# Reading the interface between a minibinder and an FMN-binding protein

A tyrosine, with its broad aromatic ring, sits at the start of a β-strand in the target, an FMN-binding protein from Eubacteriales. The second strand of a 63-residue minibinder pairs with that strand through backbone hydrogen bonds, and the binder's helices lie alongside.

Target sequence: MRGAYSIVKVEIKDGKIAQAEFLQYNADGTLKDENYGKESGDENYQKAQNALKSSEQYTKKLVETQNVDKVDAVSGATSSWNQFKEAAKNALAKAKK

Starting binder: SDEALSMKFWEDGKLVVMTIGGFSREELKERVEKMEKKKGDSSSSRRAYRILKEFLKELEKEQ

Backbone model:
């Protein structure tokens, strides 16, 4: 947990969000991928993978709605929703400067 | 500062903005130094290092 971080990338064309990425990294710097949660037992591994897969919806919702405030949390991925929302708002604010 | 770690650049007709969540400026510097001493072998570790190093470089230009 300490040292974990995320990167939100937003591409803007013609005043609209054309694409977004949400990259989530473990504290050791590796990307959270199919190994995320694997050593925590089958139930916890499934929860971790479901959370990760669910959090991948946030970029799609951002592009579809064009509005961070319309991207709702997904069950099991509320922590990543908070991280995504804050990072996305900051990215869009940076774009306007 | 409390300002998010962000950078923007123009690429292929698009404005690209990247923001790091979870780090302060001090934590970014410490993480890059740590990664320089213990380089990971995976491609994701090397990409993460390059991205963070670019953020650090951009932050230093804004001073």
């Amino acid at each position: 947990m300490r040292g974990a971080y995320s990167i939100v990338k937003v591409e803007i064309k013609d005043g609209k969000i054309a694409q977004a990425e949400f990259l989530q990294y473990n504290a050791d710097g590796t990307l959270k991928d199919e190994n995320y949660g694997k050593e925590s037992g089958d139930e916890n591994y499934q929860k971790a993978q479901n959370a990760l897969k669910s959090s991948e919806q946030y970029t799609k919702k951002l592009v579809e709605t064009q509005n961070v405030d319309k991207v709702d949390a997904v069950s099991g991925a509320t922590s990543s929703w908070n991280q995504f929302k804050e990072a996305a708002k900051n990215a869009l604010a940076k774009a306007k400067k | 500062s409390d300002e998010a770690l962000s950078m923007k650049f123009w690429e292929d007709g698009k404005l690209v903005v990247m923001t790091i969540g979870g780090f302060s400026r001090e934590e970014l510097k410490e993480r890059v130094e740590k990664m320089e001493k213990k380089k990971g072998d995976s491609s994701s570790s090397r990409r993460a290092y390059r991205i963070l190093k670019e953020f650090l470089k951009e932050l230093e230009k804004e001073q």

All structures, and the effect of every change, come from computational prediction rather than measurement.

## Trial 1

What happens on changing Met18 to Ala in the binder's second strand?

The design becomes a far poorer predicted binder. Met18 rests against target Ile7 and Lys9, whereas the alanine variant cannot be placed reliably. The long, nonpolar side chain probably helps anchor the paired strands.

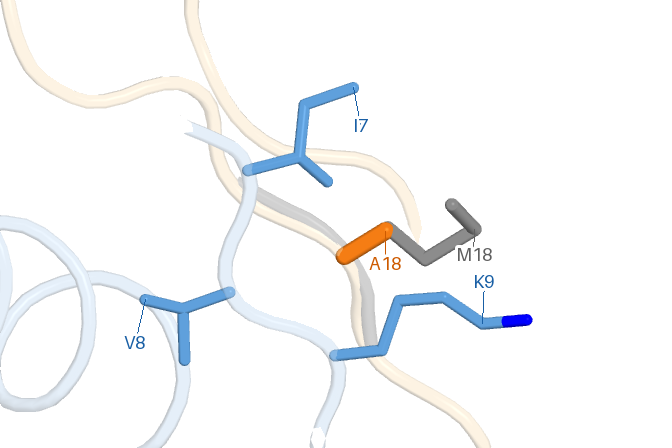
Met18 to Ala, with the old side chain gray, the new one orange, and target Ile7, Val8 and Lys9 blue. Each close-up shows one of several predicted models, with close polar atoms joined by dashes; the text goes by what most predictions agree on, which may be fewer bonds.

## Trial 2

How does the binder's first strand respond to Trp10 to Pro?

A poorer predicted binder results. Neither residue keeps steady contact with the target, but proline lacks a backbone NH and may disturb the binder's own sheet.

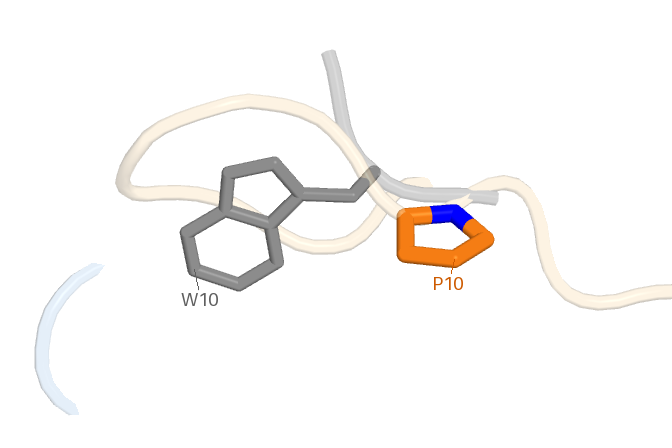
Trp10 to Pro, with no target residue near enough to show.

## Trial 3

What does Leu15 to His do in the binder's second strand?

It makes a poorer predicted binder. Backbone pairing with target Ile12 survives, but contact with target Ala95 goes. The binder also shifts, separating its Lys8 from target Lys94 and breaking the bond between its Gly21 and target Ser6, which may account for the decline.

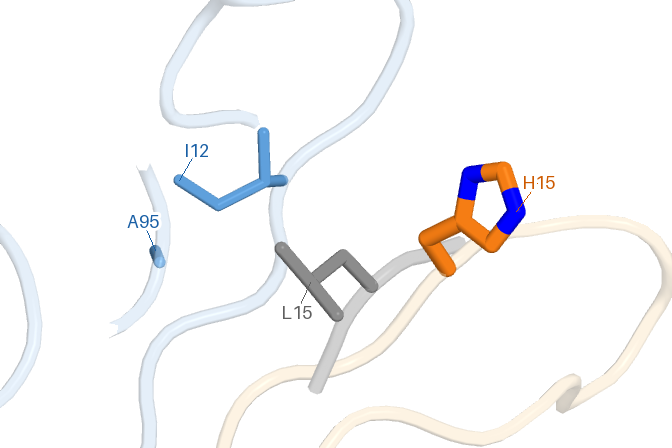
Leu15 to His beside target Ile12 and Ala95.

## Trial 4

What follows from Ser45 to Glu in the binder's second helix?

This is a better predicted binder, and the change is carried forward. Serine has no stable partner, while glutamate grazes target Gly29 and Thr30. Binder Arg47 also gains a salt bridge to target Glu21, despite nearing the like-charged target Lys9, so the benefit may be partly indirect.

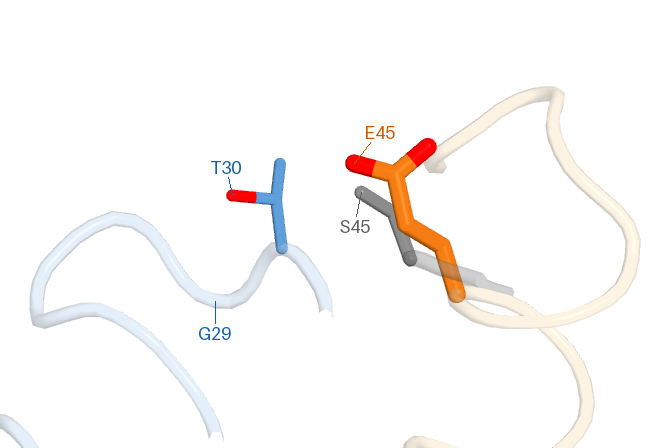
Ser45 to Glu near target Gly29 and Thr30.

## Trial 5

How does Ala4 to Gln, in the binder's first strand, fare?

The variant is a comparable predicted binder to the best design so far, so alanine stays. Alanine touches target Asn90; glutamine hydrogen-bonds to it and reaches Glu86 and Ala87 on the same helix. Losses elsewhere, including binder Val17's contact with target Lys94, may cancel these gains.

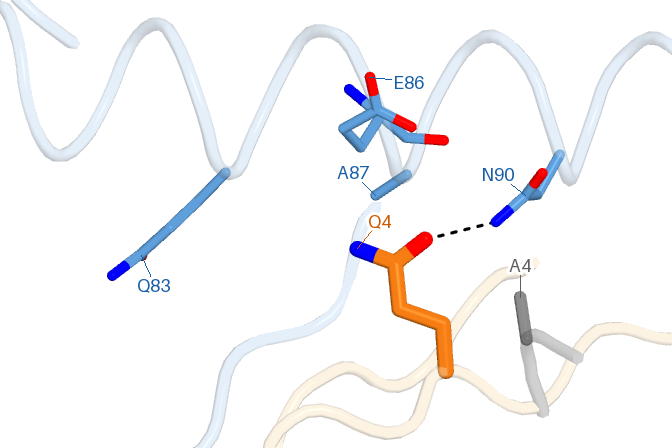
Ala4 to Gln with target Gln83, Glu86, Ala87 and Asn90.

## Trial 6

What is the effect of Lys8 to Arg in the same strand?

Arginine gives a poorer predicted binder. It still lies against target Lys94 and bonds to its backbone, but lysine's hydrogen bond to the backbone of target Lys97 disappears. The bulkier positive group seems to offer nothing in return.

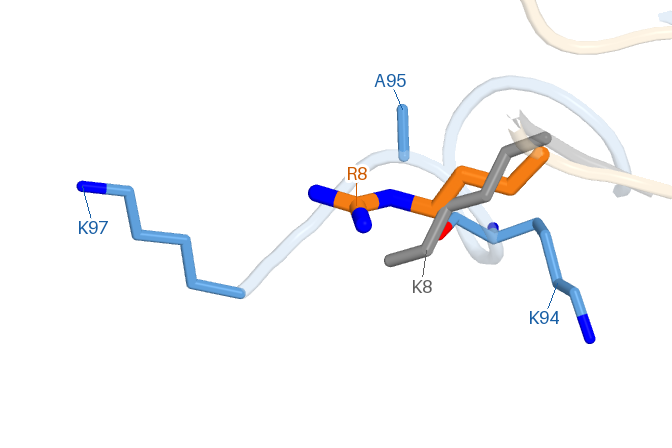
Lys8 to Arg beside target Lys94, Ala95 and Lys97.

## Trial 7

What comes of Leu52 to Ala in the binder's second helix?

The result is a much poorer predicted binder. Leucine presses against target Tyr5, while alanine makes no lasting contact, probably because a methyl group cannot reach the ring.

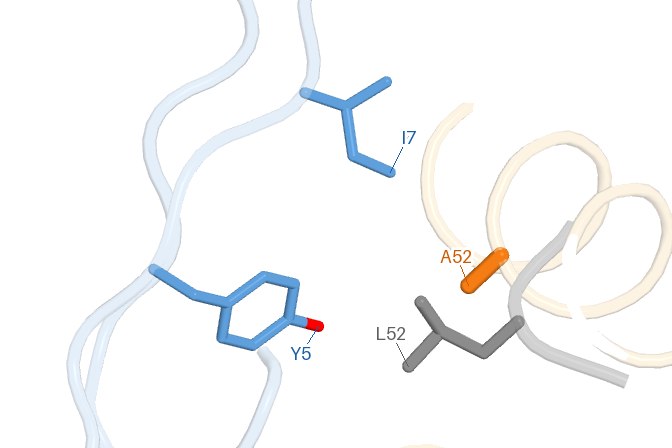
Leu52 to Ala with target Tyr5 and Ile7.

## Trial 8

How does Arg31 to Lys, in the binder's first helix, compare?

It is a poorer predicted binder. Arginine hydrogen-bonds to the backbones of target Gly3 and Ala27, and lysine holds only Ala27. As the charge is unchanged, the span of arginine's forked tip likely matters.

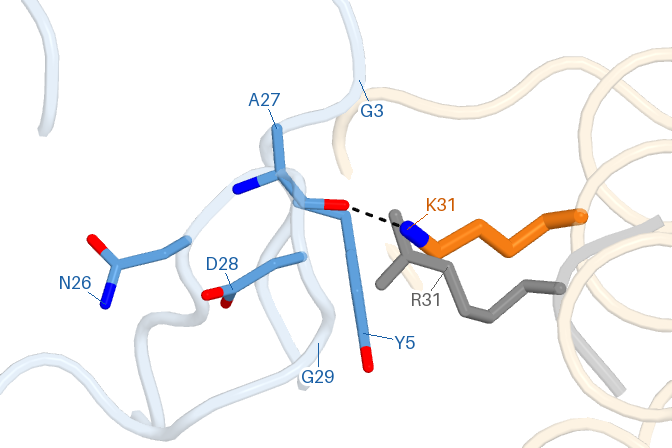
Arg31 to Lys among target Gly3, Tyr5 and Asn26 through Gly29.

## Trial 9

What does the binder change Leu52 to Ile produce?

A far poorer predicted binder emerges. Isoleucine meets target Ile7 instead of Tyr5, and binder Phe23 loses target Gly3, as it does with alanine at position 52. Hydrophobicity alone appears insufficient without a shape that reaches the tyrosine.

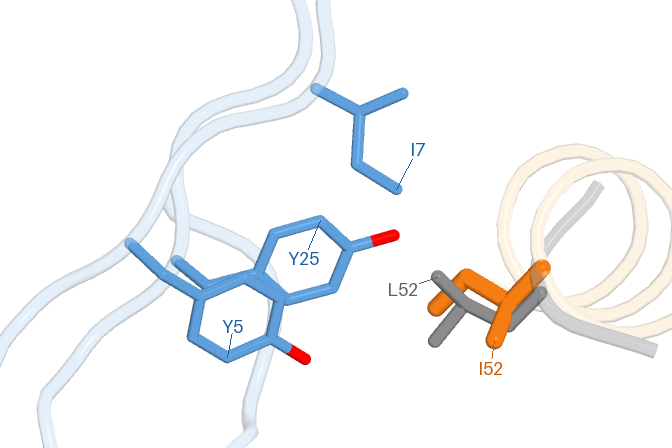
Leu52 to Ile near target Tyr5, Ile7 and Tyr25, with the old binder overlaid on the new pose.

## Trial 10

What happens when Lys8 to Glu reverses a charge on the binder?

The design is a better predicted binder and, carrying Glu8 and Glu45, becomes the best design so far. Hydrogen bonds to the backbones of target Lys94 and Lys97 give way to a salt bridge with Lys94, and binder Glu11 gains a bridge to target Lys9. An acid plausibly suits this positive patch better than lysine or arginine does.

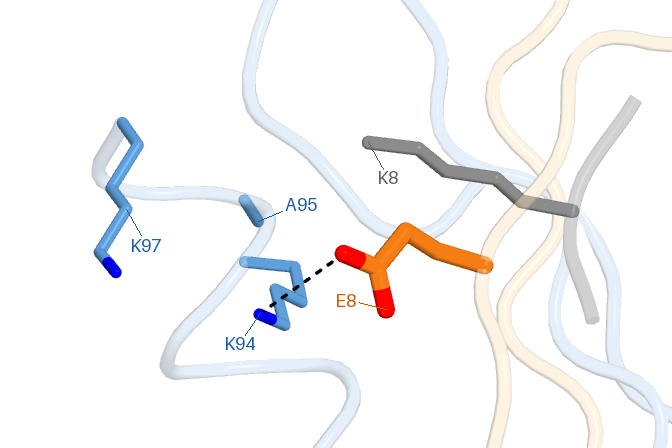
Lys8 to Glu beside target Lys94, Ala95 and Lys97.

## Trial 11

How does the binder's second helix take Ser44 to Lys?

Lysine makes a much poorer predicted binder. Contact with target Leu31 remains, but the backbone hydrogen bond to target Tyr25 vanishes, and binder Met18 leaves target Ile7. The longer side chain may crowd this corner.

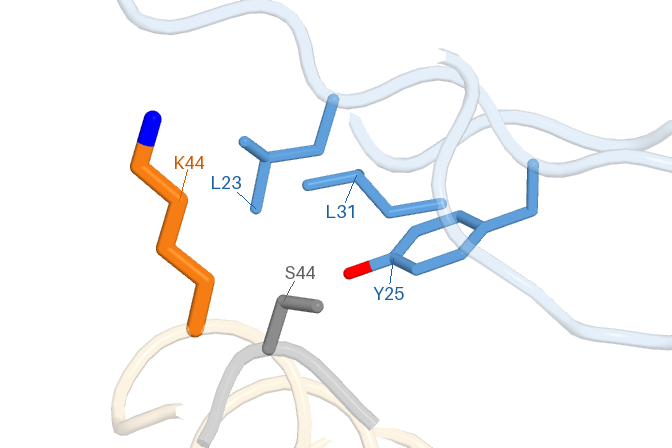
Ser44 to Lys with target Leu23, Tyr25 and Leu31.

## Trial 12

Where does Arg31 to Asn leave the binder?

It is now a far poorer predicted binder. Arginine bonds to target Gly3 and Ala27 and, in the best design so far, leans on target Tyr5. Asparagine merely brushes the target loop from Ala27 to Gly29. Shorter and uncharged, it apparently replaces even less of arginine's role than lysine does.

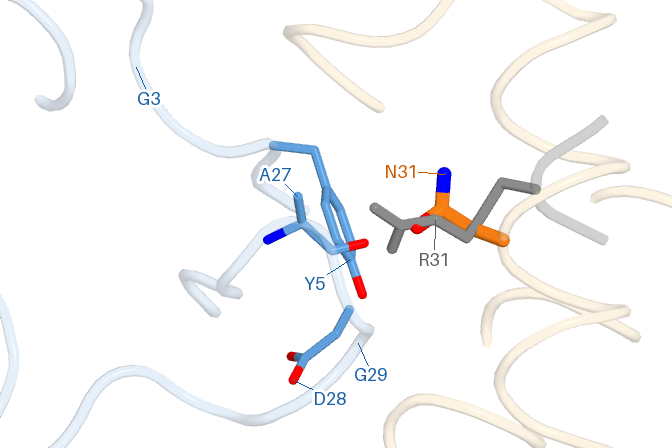
Arg31 to Asn among target Gly3, Tyr5 and Ala27 through Gly29.

## Trial 13

What does Leu15 to His do in a binder carrying Glu8 and Glu45?

The variant is neither a better nor a poorer predicted binder, and leucine is retained. Either residue pairs with the backbone of target Ile12 and nestles against it. Unlike in trial 3, leucine has no contact with target Ala95 to lose, which may explain the difference.

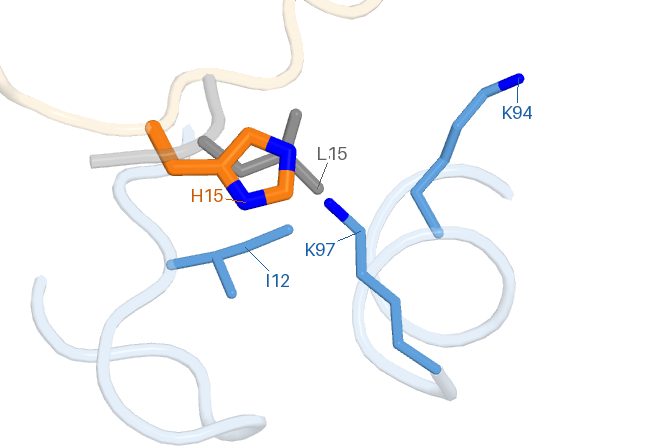
Leu15 to His near target Ile12, Lys94 and Lys97.

## Trial 14

What results from Leu5 to Met in the binder's first strand?

Methionine yields a poorer predicted binder. Neither side chain steadily touches the target, so direct contacts give no explanation. Binder Met18, Ile20 and Leu52 all lose target Ile7, suggesting an indirect change in fit.

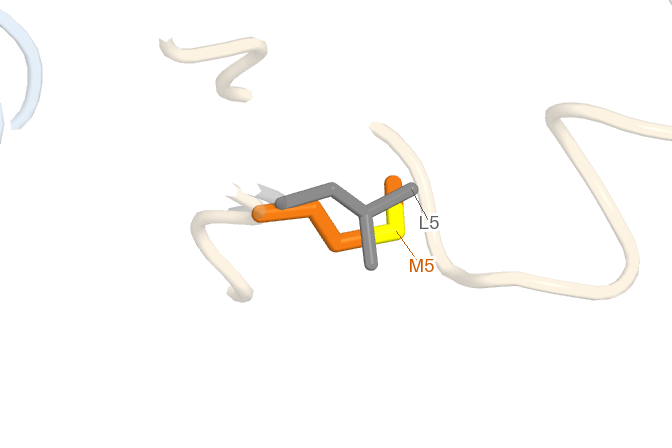
Leu5 to Met, with no target residue close enough to draw.

## Trial 15

How does Phe23 to Ile play out in the loop after the binder's second strand?

This design is a poorer predicted binder. Both residues touch target Tyr5, though a flat ring may fit it better. The salt bridges from binder Glu8 and Glu11 are also lost.

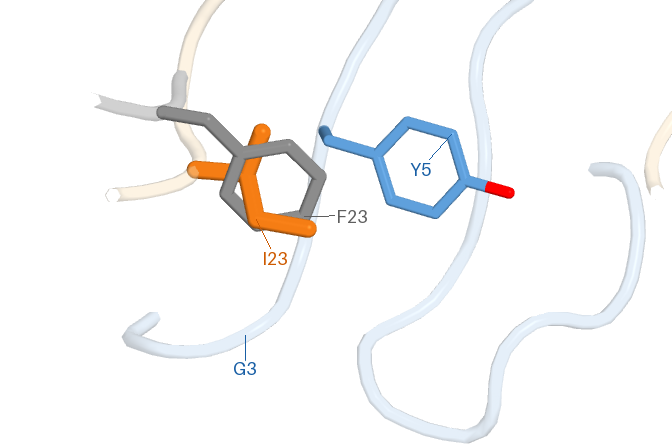
Phe23 to Ile beside target Gly3 and Tyr5.

## Trial 16

What does Glu11 to Asn do in the binder's first strand?

It leaves a far poorer predicted binder. Glutamate forms a salt bridge with target Lys9, while asparagine finds no consistent partner. That attraction seems to outweigh any repulsion from the target's own Glu11 nearby, though binder Met18 also loses target Ile7.

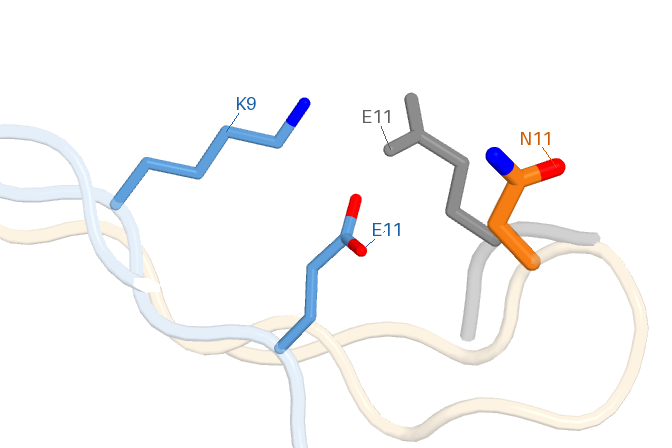
Binder Glu11 to Asn with target Lys9 and Glu11.

## Trial 17

How does the binder fare with Leu15 to Val?

Valine makes it a poorer predicted binder. Like leucine, valine pairs with and rests against target Ile12, so the contacts do not explain the drop.

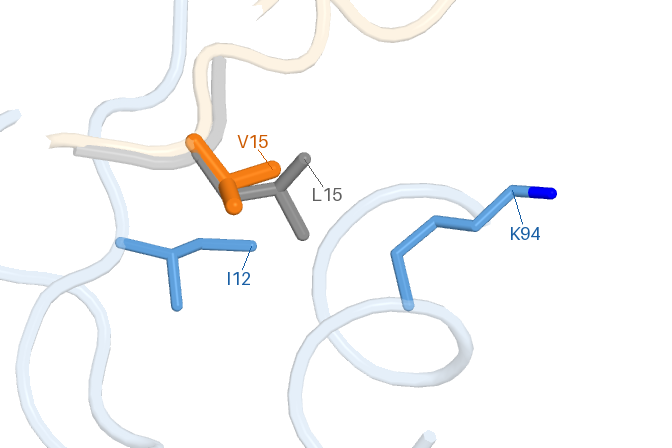
Leu15 to Val near target Ile12 and Lys94.

## What this target wants

The best design overall combines Ser45 to Glu with Lys8 to Glu. It is a far better predicted binder than the start, with a confidently modelled interface.

Final binder: SDEALSMEFWEDGKLVVMTIGGFSREELKERVEKMEKKKGDSSSERRAYRILKEFLKELEKEQ

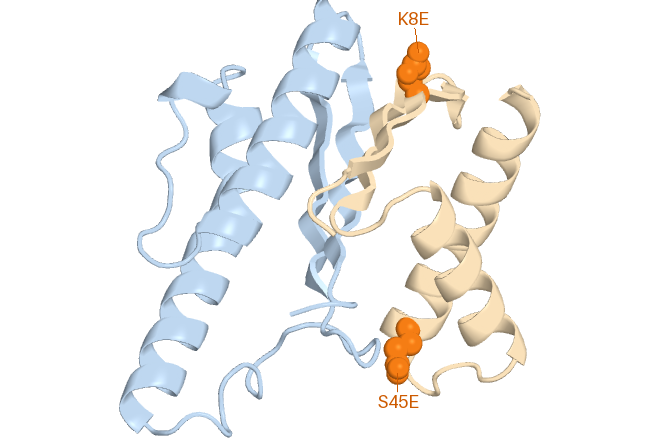
The final complex, with the target pale blue, the binder pale orange and side chains that differ from the start as orange spheres.

The predictions favor a binder strand whose residues 15, 17, 19 and 21 pair with the backbone of target Ile12, Val10, Val8 and Ser6, with a long, nonpolar Met18 covering target Ile7 and Lys9. Around target Tyr5, they prefer leucine at binder position 52, an aromatic ring at 23, and an arginine at 31 that spans target Gly3 and Ala27.

They also favor acids at binder positions 8 and 11, facing target Lys94 and Lys9, a small serine at 44 by target Tyr25, and glutamate at 45 by target Gly29 and Thr30. They argue against shortening the binder's side chains at 18, 31 or 52, placing positive residues at 8 or 44, and putting proline at 10. Even conservative swaps at 5, 15 and 52 weaken predicted binding.